Nanobody mutations against a Streptomyces DUF7848 domain-containing protein

The target is a DUF7848 domain-containing protein from Streptomyces: MTVRAVLRHVRQVMRRHPSAETTATARCLDPDCRWTAAPTGNADVCTDMCIEHTGRTGHTTFLREFSEVAVVERVP

The starting nanobody, numbered sequentially like the target, is: QVQLVESGGGLVQAGGSLRLSCAASGFIDDDNYIWWYRQAPGKEREWVAAISLATGKTWYADSVKGRFTISRDNAKNTVYLQMNSLKPEDTAVYYCNVAVLDRSGRRNRYWGQGTQVTVSA

Predicted complex (target, then binder):
């Protein structure tokens, strides 16, 4: 018997709300750099923009912010 | 002071095409992007596409990939959104925007007025 089997009757999971927009932003933390990635609906795009910035500048450290709407659902 | 003006919207039948323009005036730094968003009635504004002003690289939302193409005319500081194979679900007001550095080092979004695209069945 696994812990999953015991918890199945009360198991809840969090899922991203399928109709709500996710948002990802980023800014470069290199001194005196003012680069940002403005909000997108796709975190992979935000990541790719950071990688592009690194390729152009050599700057490697970013603050990323991610937001989503999520719902808690019971798993049958 | 940055200003954006969208144009090229209109009424088109499903399967048709439109080309939107985003004309920017004022200073925009080279390390920036031009973004397209759209908003259908009763829905939240959603991201559609982006282009890097530094490199010309492009990105698309999954719902438009393969049908929409974003491009840029460097000489005129104008960005285009070519929309092909249009569907009624593409009906929305389309906005371009840019996030421009202010004097405090924050980026502020500047939006155009929007251009209406209506796709009839």
């Amino acid at each position: 018997m696994t812990v999953r089997a015991v918890l199945r009757h009360v198991r809840q999971v969090m899922r991203r709300h399928p109709s709500a927009e996710t948002t990802a932003t980023a800014r470069c933390l290199d001194p005196d750099c003012r680069w940002t990635a403005a909000p997108t609906g796709n975190a992979d795009v935000c990541t790719d923009m950071c990688i592009e910035h690194t390729g152009r500048t050599g700057h490697t450290t970013f603050l990323r912010e991610f937001s989503e709407v999520a719902v808690v659902e019971r798993v049958p | 002071q940055v200003q954006l003006v969208e144009s090229g919207g209109g009424l088109v039948q499903a399967g048709g095409s439109l080309r939107l323009s985003c004309a920017a005036s004022g200073f925009i730094d080279d390390d920036n992007y031009i973004w397209w968003y759209r908003q259908a009635p009763g829905k939240e504004r959603e991201w559609v596409a982006a282009i890097s002003l530094a490199t010309g690289k492009t990105w698309y939302a999954d719902s438009v990939k393969g049908r929409f193409t974003i491009s840029r005319d460097n000489a005129k500081n104008t960005v285009y959104l070519q929309m092909n194979s249009l569907k009624p679900e593409d009906t929305a007001v389309y906005y371009c925007n840019v996030a421009v550095l202010d004097r405090s080092g924050r980026r502020n979004r500047y939006w155009g007025q929007g251009t209406q695209v209506t796709v009839s069945a």

All structures and binding changes here come from computation, not experiment.

The first candidate carries S52G in CDR2, where the binder's serine only grazes target Glu52. Predicted affinity is essentially unchanged. Glycine makes no lasting contact, suggesting that the serine contributes little in this pose. The starting design remains the current lead.

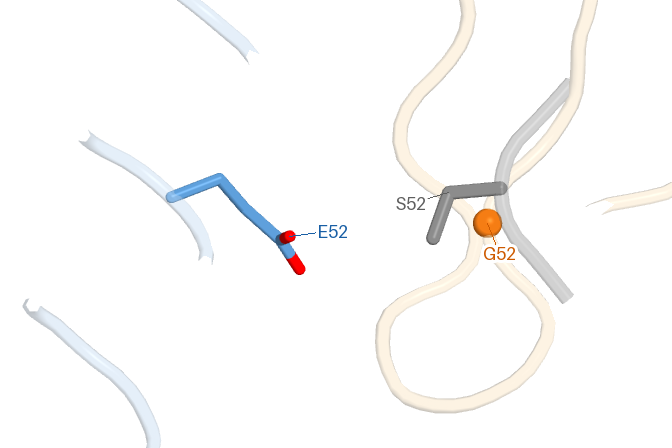
S52G beside target Glu52, with the old side chain in gray, the new one in orange and target residues in blue. In every panel, a dashed line is a polar contact in that particular model; the text goes by what most predictions agree on, which may be fewer bonds.

Next come A99W and L101I in CDR3. The binder's Ala99 has no stable contact, while Leu101 rests against target Arg34. The pair is predicted to be neutral and is not kept. Trp99 lies against target Ala38 and Pro39, and Ile101 against Arg34 and Thr36, but binder Arg107 loses its hydrogen bond to the Arg34 backbone. These changes may offset each other.

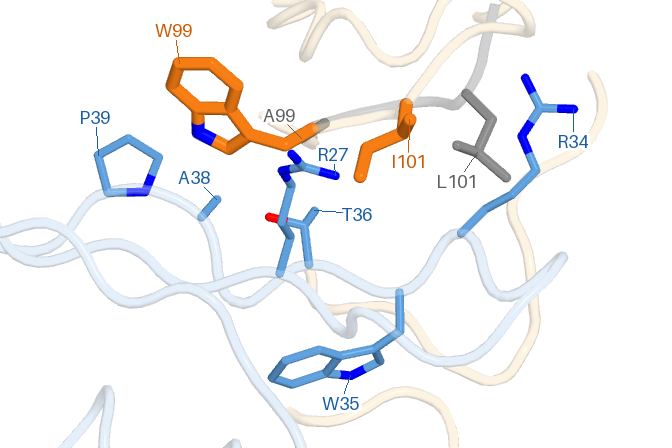
A99W and L101I near target Arg34, Thr36, Ala38 and Pro39.

Y33W in CDR1 is paired with G105I in CDR3. The binder's Tyr33 hydrogen-bonds to target Trp35 and packs against it and Met49, while Gly105 brushes Arg34. Predicted affinity falls sharply, and no reliable binding mode emerges. Tryptophan is bulkier and lacks the hydroxyl, and isoleucine restricts a flexible backbone, so either could be responsible.

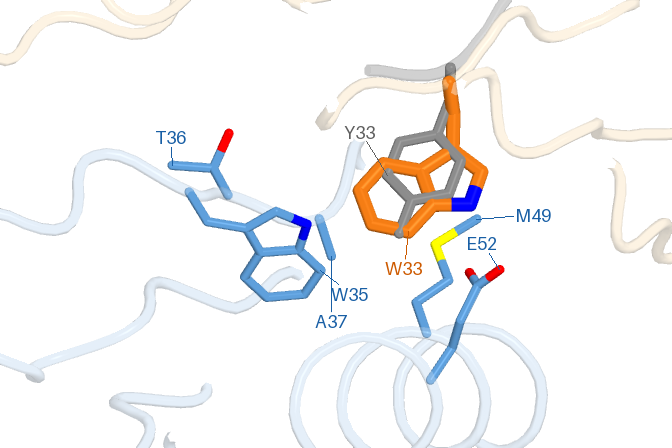
Y33W among target Trp35, Met49 and Glu52.

Another candidate combines D31K in CDR1 with R109K in CDR3. The binder's Asp31 leans on target Trp35 and forms a salt bridge with Arg56, while Arg109 skims Ala38 and Pro39. Computed binding holds level, and the current lead stays. Lys31 hardly reaches Trp35 or Arg56, and Lys109 has no persistent partner. Binder Tyr33 and Arg107 lose their hydrogen bonds, while Leu101 gains target Thr36. The contacts do not explain why these losses cost so little.

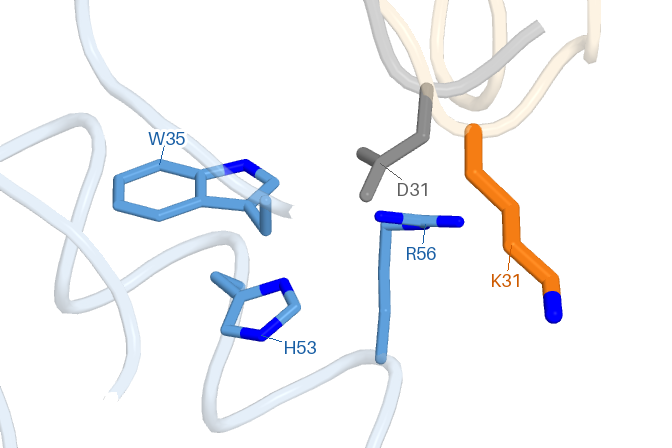
D31K near target Trp35, His53 and Arg56.

Y33I and W59F alter aromatic residues flanking target Met49. Binder Tyr33 also engages target Trp35, while Trp59, in CDR2, covers Val45, Met49 and Glu52 and hydrogen-bonds to Asp48. The result is a large predicted loss, with the binder's placement uncertain. Both replacements are smaller and lack side-chain hydrogen-bond donors, which plausibly weakens the fit, though their effects cannot be separated.

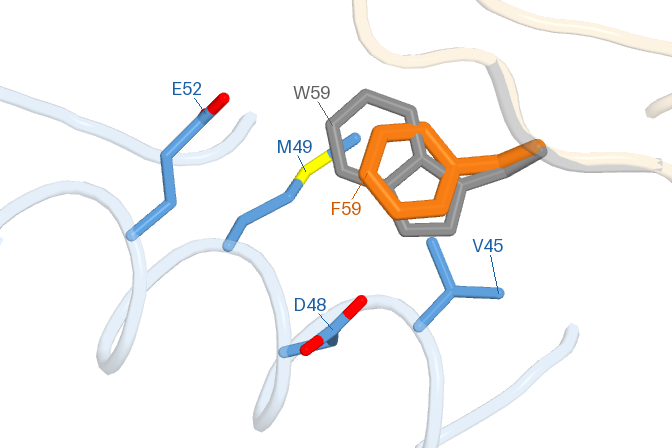
W59F, laid onto the earlier pose, with target Val45, Asp48, Met49 and Glu52.

S52H puts a ring where the binder's serine lightly touches target Glu52. This candidate scores below the current lead and has no dependable pose. Since glycine is tolerated here, the likely problem is a shortage of room.

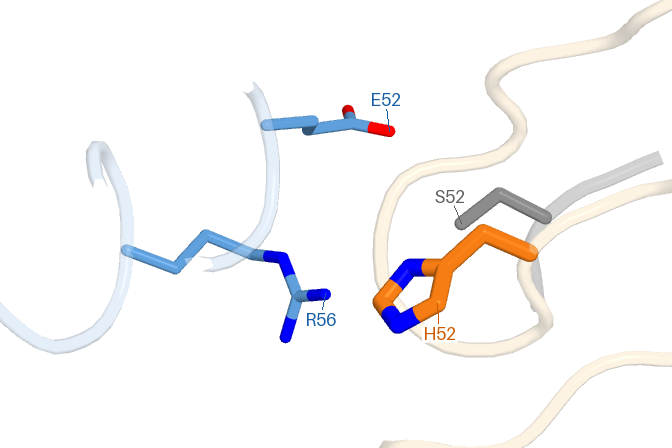
S52H near target Glu52 and Arg56.

L101I now appears with R107K. The binder's Leu101 contacts target Arg34, and Arg107 hydrogen-bonds to that residue's backbone while resting on Thr36. Predicted affinity stays about the same, so neither is retained. Ile101 meets target Arg27 and Thr36, and Lys107 hydrogen-bonds to Thr25. CDR3 seems able to exchange partners when its chemistry is conserved.

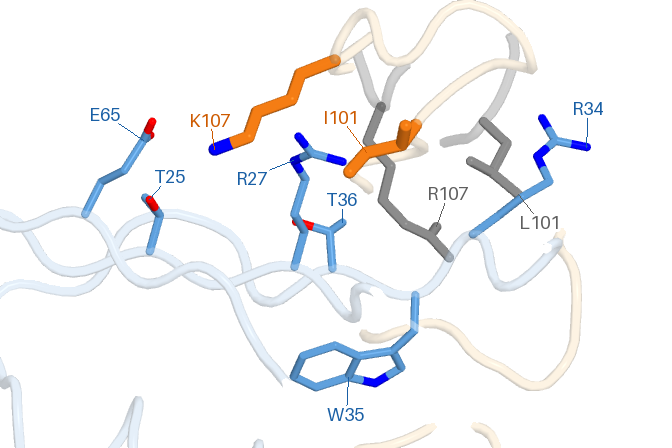
R107K and L101I near target Thr25, Arg27, Arg34 and Thr36.

D31R reverses the charge of the binder aspartate that touches target Trp35 and pairs with Arg56. The mutation is predicted to be deleterious, and no well-defined complex results. Repulsion from Arg56 may contribute, but lysine was tolerated here alongside R109K, so charge alone is an incomplete explanation. Arginine's broader tip may be harder to accommodate.

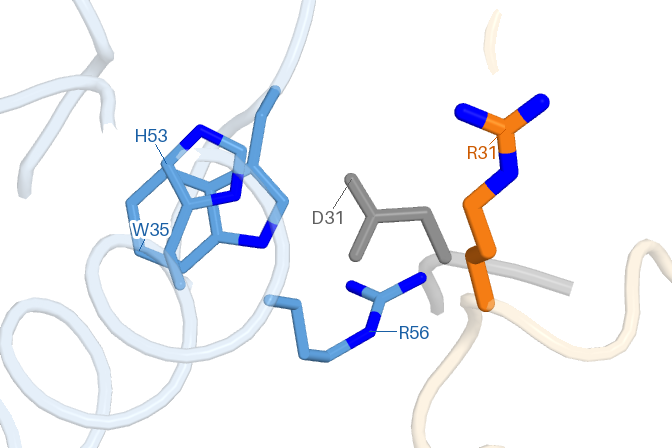
D31R near target Trp35, His53 and Arg56.

With S52R, a long, positive side chain replaces the binder serine at the edge of target Glu52. Computed binding goes down steeply, leaving no trustworthy pose. Although arginine could in principle pair with glutamate, the results with glycine, histidine and arginine together suggest that size matters more here.

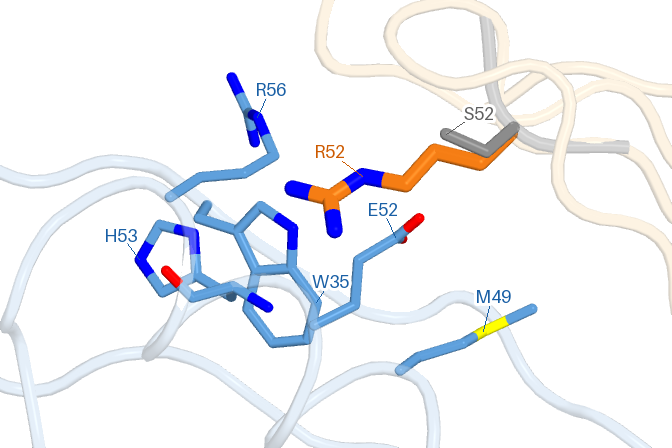
S52R, laid onto the earlier pose, with target Met49, Glu52 and Arg56.

Y33T and G105S introduce small polar residues in place of the binder tyrosine contacting target Trp35 and Met49 and the glycine near Arg34. Predicted affinity falls, and the binding mode is unresolved. Every Tyr33 replacement so far has come with a predicted loss, suggesting that its ring and hydroxyl suit this site, but each had a companion mutation.

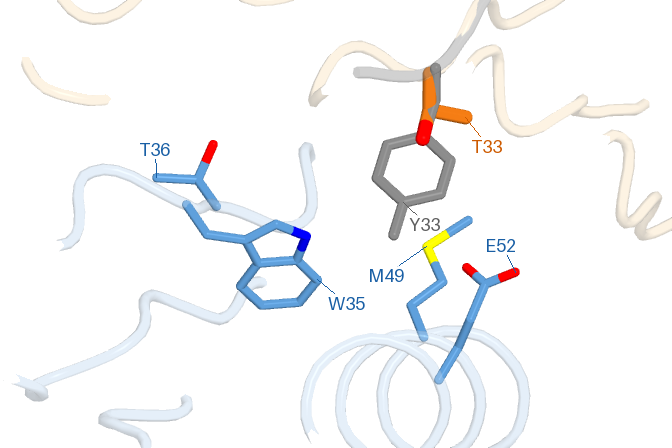
Y33T, laid onto the earlier pose, with target Trp35, Met49 and Glu52.

A54W enlarges a CDR2 alanine that sits against target Arg56. It brings a predicted gain and becomes the current lead. Trp54 spreads over target Glu52, Gly55 and Arg56, and binder Asp31 now packs against Arg56 too. The broad ring probably buries more of the helix end, where glycine leaves room and the long charged side chains offer carbon surface.

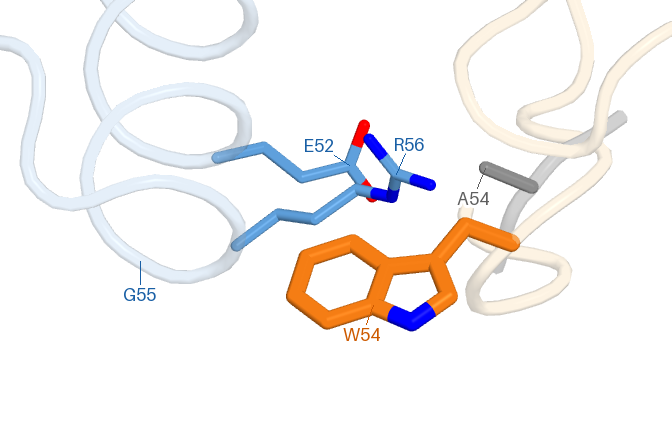
A54W with target Glu52, Gly55 and Arg56.

R106W changes a CDR3 arginine with no regular target partner. The candidate scores below the current lead. Tryptophan finds no partner either, so the contacts offer no explanation, although an effect on loop shape is possible.

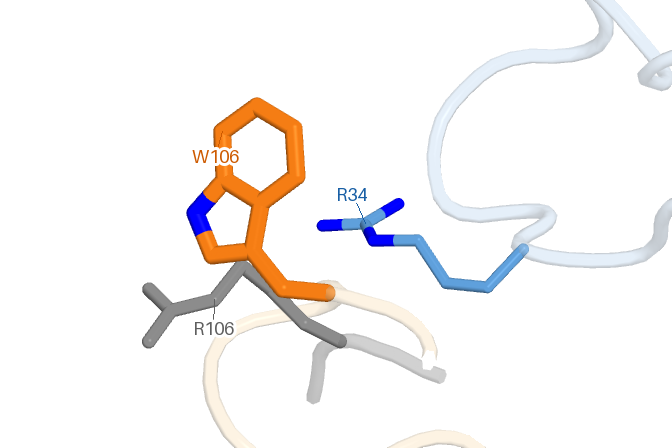
R106W near target Arg34.

K57R in CDR2 is combined with R103Y in CDR3. The binder's Lys57 forms a salt bridge with target Asp48, while Arg103 has no consistent contact. Predicted affinity rises substantially, and both mutations join the current lead. Arg57 keeps the salt bridge and also packs against Asp48, while Tyr103 just reaches Arg34. The pose shifts, bringing binder Tyr33 onto target Glu52, binder Trp35 onto Val45 and framework Trp47 onto Asn42. Tyr33 lets go of target Trp35, and binder Trp35 leaves Ala37. Arginine's flat, charged tip may suit Asp48 better, but neither mutation can be credited alone.

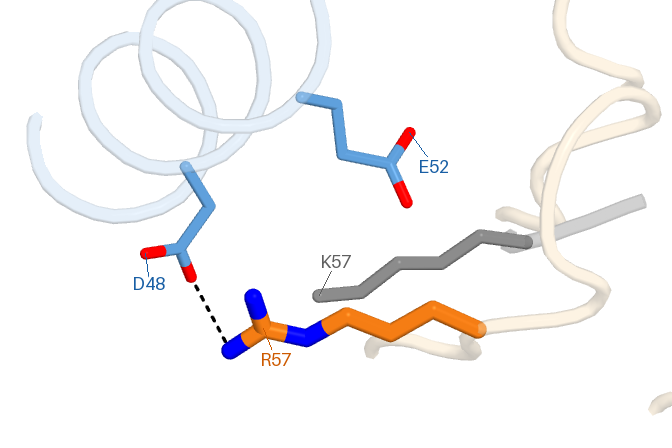
K57R with target Asp48 and Glu52.

D102W and R107T both lie in CDR3. In the shifted pose, binder Asp102 makes a backbone hydrogen bond to target Arg34, and Arg107 bonds to the Thr36 backbone and touches Ala38. Together they are predicted to be strongly deleterious. Trp102 holds no contact, and Thr107 scarcely reaches Thr36. The newly acquired packing on target Glu52, Val45 and Asn42 disappears, while binder Asp31 and Tyr33 return to target Trp35 and Asp31 bonds to His53. Losing the CDR3 hydrogen bonds may unsettle the whole arrangement.

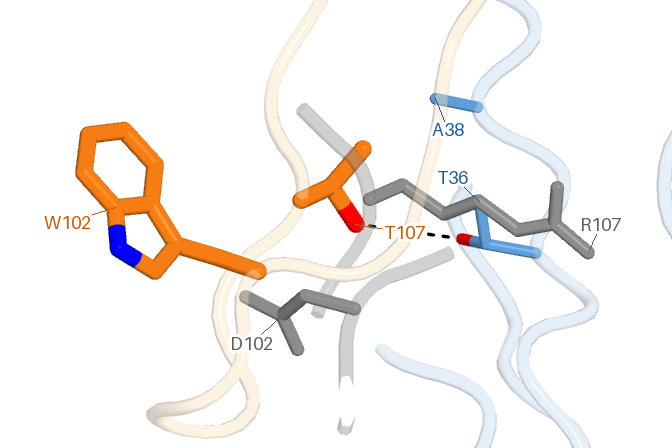
D102W and R107T near target Thr36 and Ala38, with the old binder laid onto the new pose.

A99N places a polar amide where the binder's alanine grazes target Ala38. Computed binding goes down markedly. Asn99 hydrogen-bonds to target Thr36, binder Tyr33 regains target Trp35, and binder Trp35 meets Ala37 and Ala38, but the packing on Glu52, Val45 and Asn42 is again lost. Tryptophan was tolerated here with L101I before the shift, so bulk alone is an unlikely cause. The new bond may favor a poorer register.

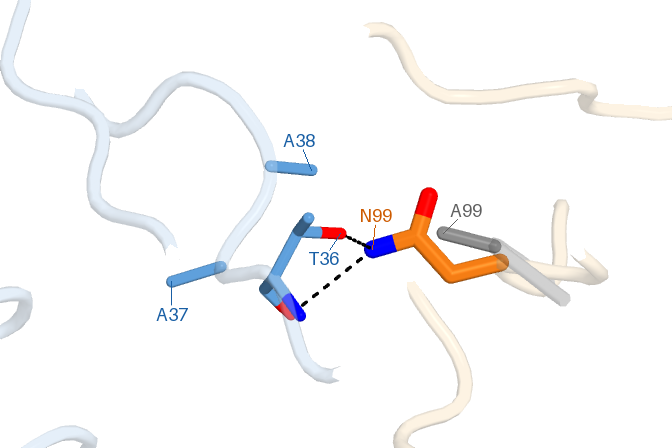
A99N near target Thr36, Ala37 and Ala38, with the old binder laid onto the new pose.

W35V shrinks the binder's CDR1 tryptophan, which presses against target Thr40, Val45 and Met49. The mutation is predicted to be beneficial and is kept. Val35 itself only brushes Ala38. Binder Asp31 and Tyr33, however, now pack against target Trp35, and Asp31 adds a backbone hydrogen bond to it. Asp31 stops packing on Arg56 and Tyr33 on Glu52, and binder Gly105 loses a backbone bond to Thr36. Removing the large ring may let its neighbors settle more comfortably.

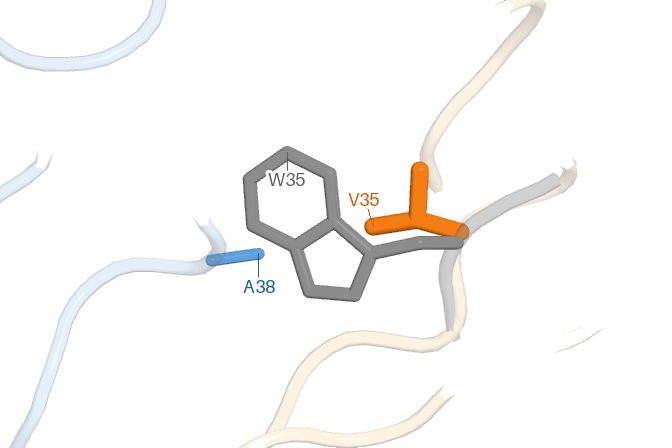
W35V near target Ala38, with the old binder laid onto the new pose.

The best design carries W35V, A54W, K57R and R103Y. Its predicted affinity is far above that of the start, and its interface is modelled with confidence: QVQLVESGGGLVQAGGSLRLSCAASGFIDDDNYIVWYRQAPGKEREWVAAISLWTGRTWYADSVKGRFTISRDNAKNTVYLQMNSLKPEDTAVYYCNVAVLDYSGRRNRYWGQGTQVTVSA

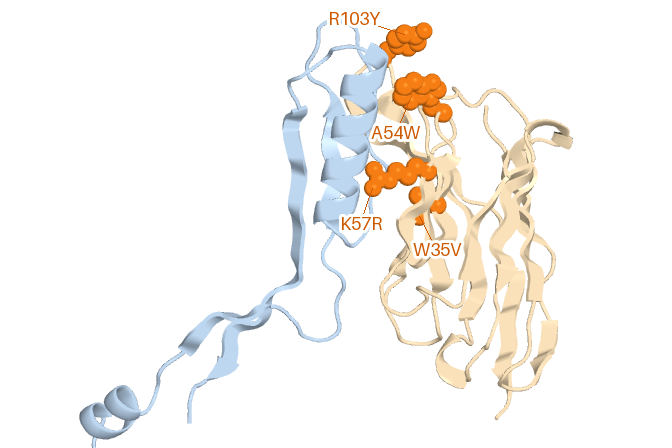
The final complex, with the target pale blue, the binder pale orange and side chains that differ from the start as orange spheres.

Along the target helix from Val45 to Arg56, the predictions favor aromatic cover combined with polar partners. Binder Trp59 spans Val45, Asp48 and Met49 and hydrogen-bonds to Asp48, which also pairs with binder Arg57. Target Glu52 takes hydrogen bonds from binder Tyr33, Ser52 and Thr55. Binder Trp54 covers Glu52 and Arg56, and binder Asp30 supplies a negative partner for Arg56.

On the target loop from Arg34 to Asn42, the modelled interface relies on packing from binder Asp31, Tyr33, Leu101 and framework Trp47, with framework Tyr37 bonding to the Pro39 backbone. A long, positive side chain suits binder position 107, where arginine reaches target Ala26, Thr36 and Glu65.

The predictions also favor small residues at binder position 52 and valine over tryptophan at 35. They argue against arginine at 31, asparagine at 99 and tryptophan at 106 and, less certainly because the mutations were paired, against replacing Tyr33 or Trp59 or combining D102W with R107T.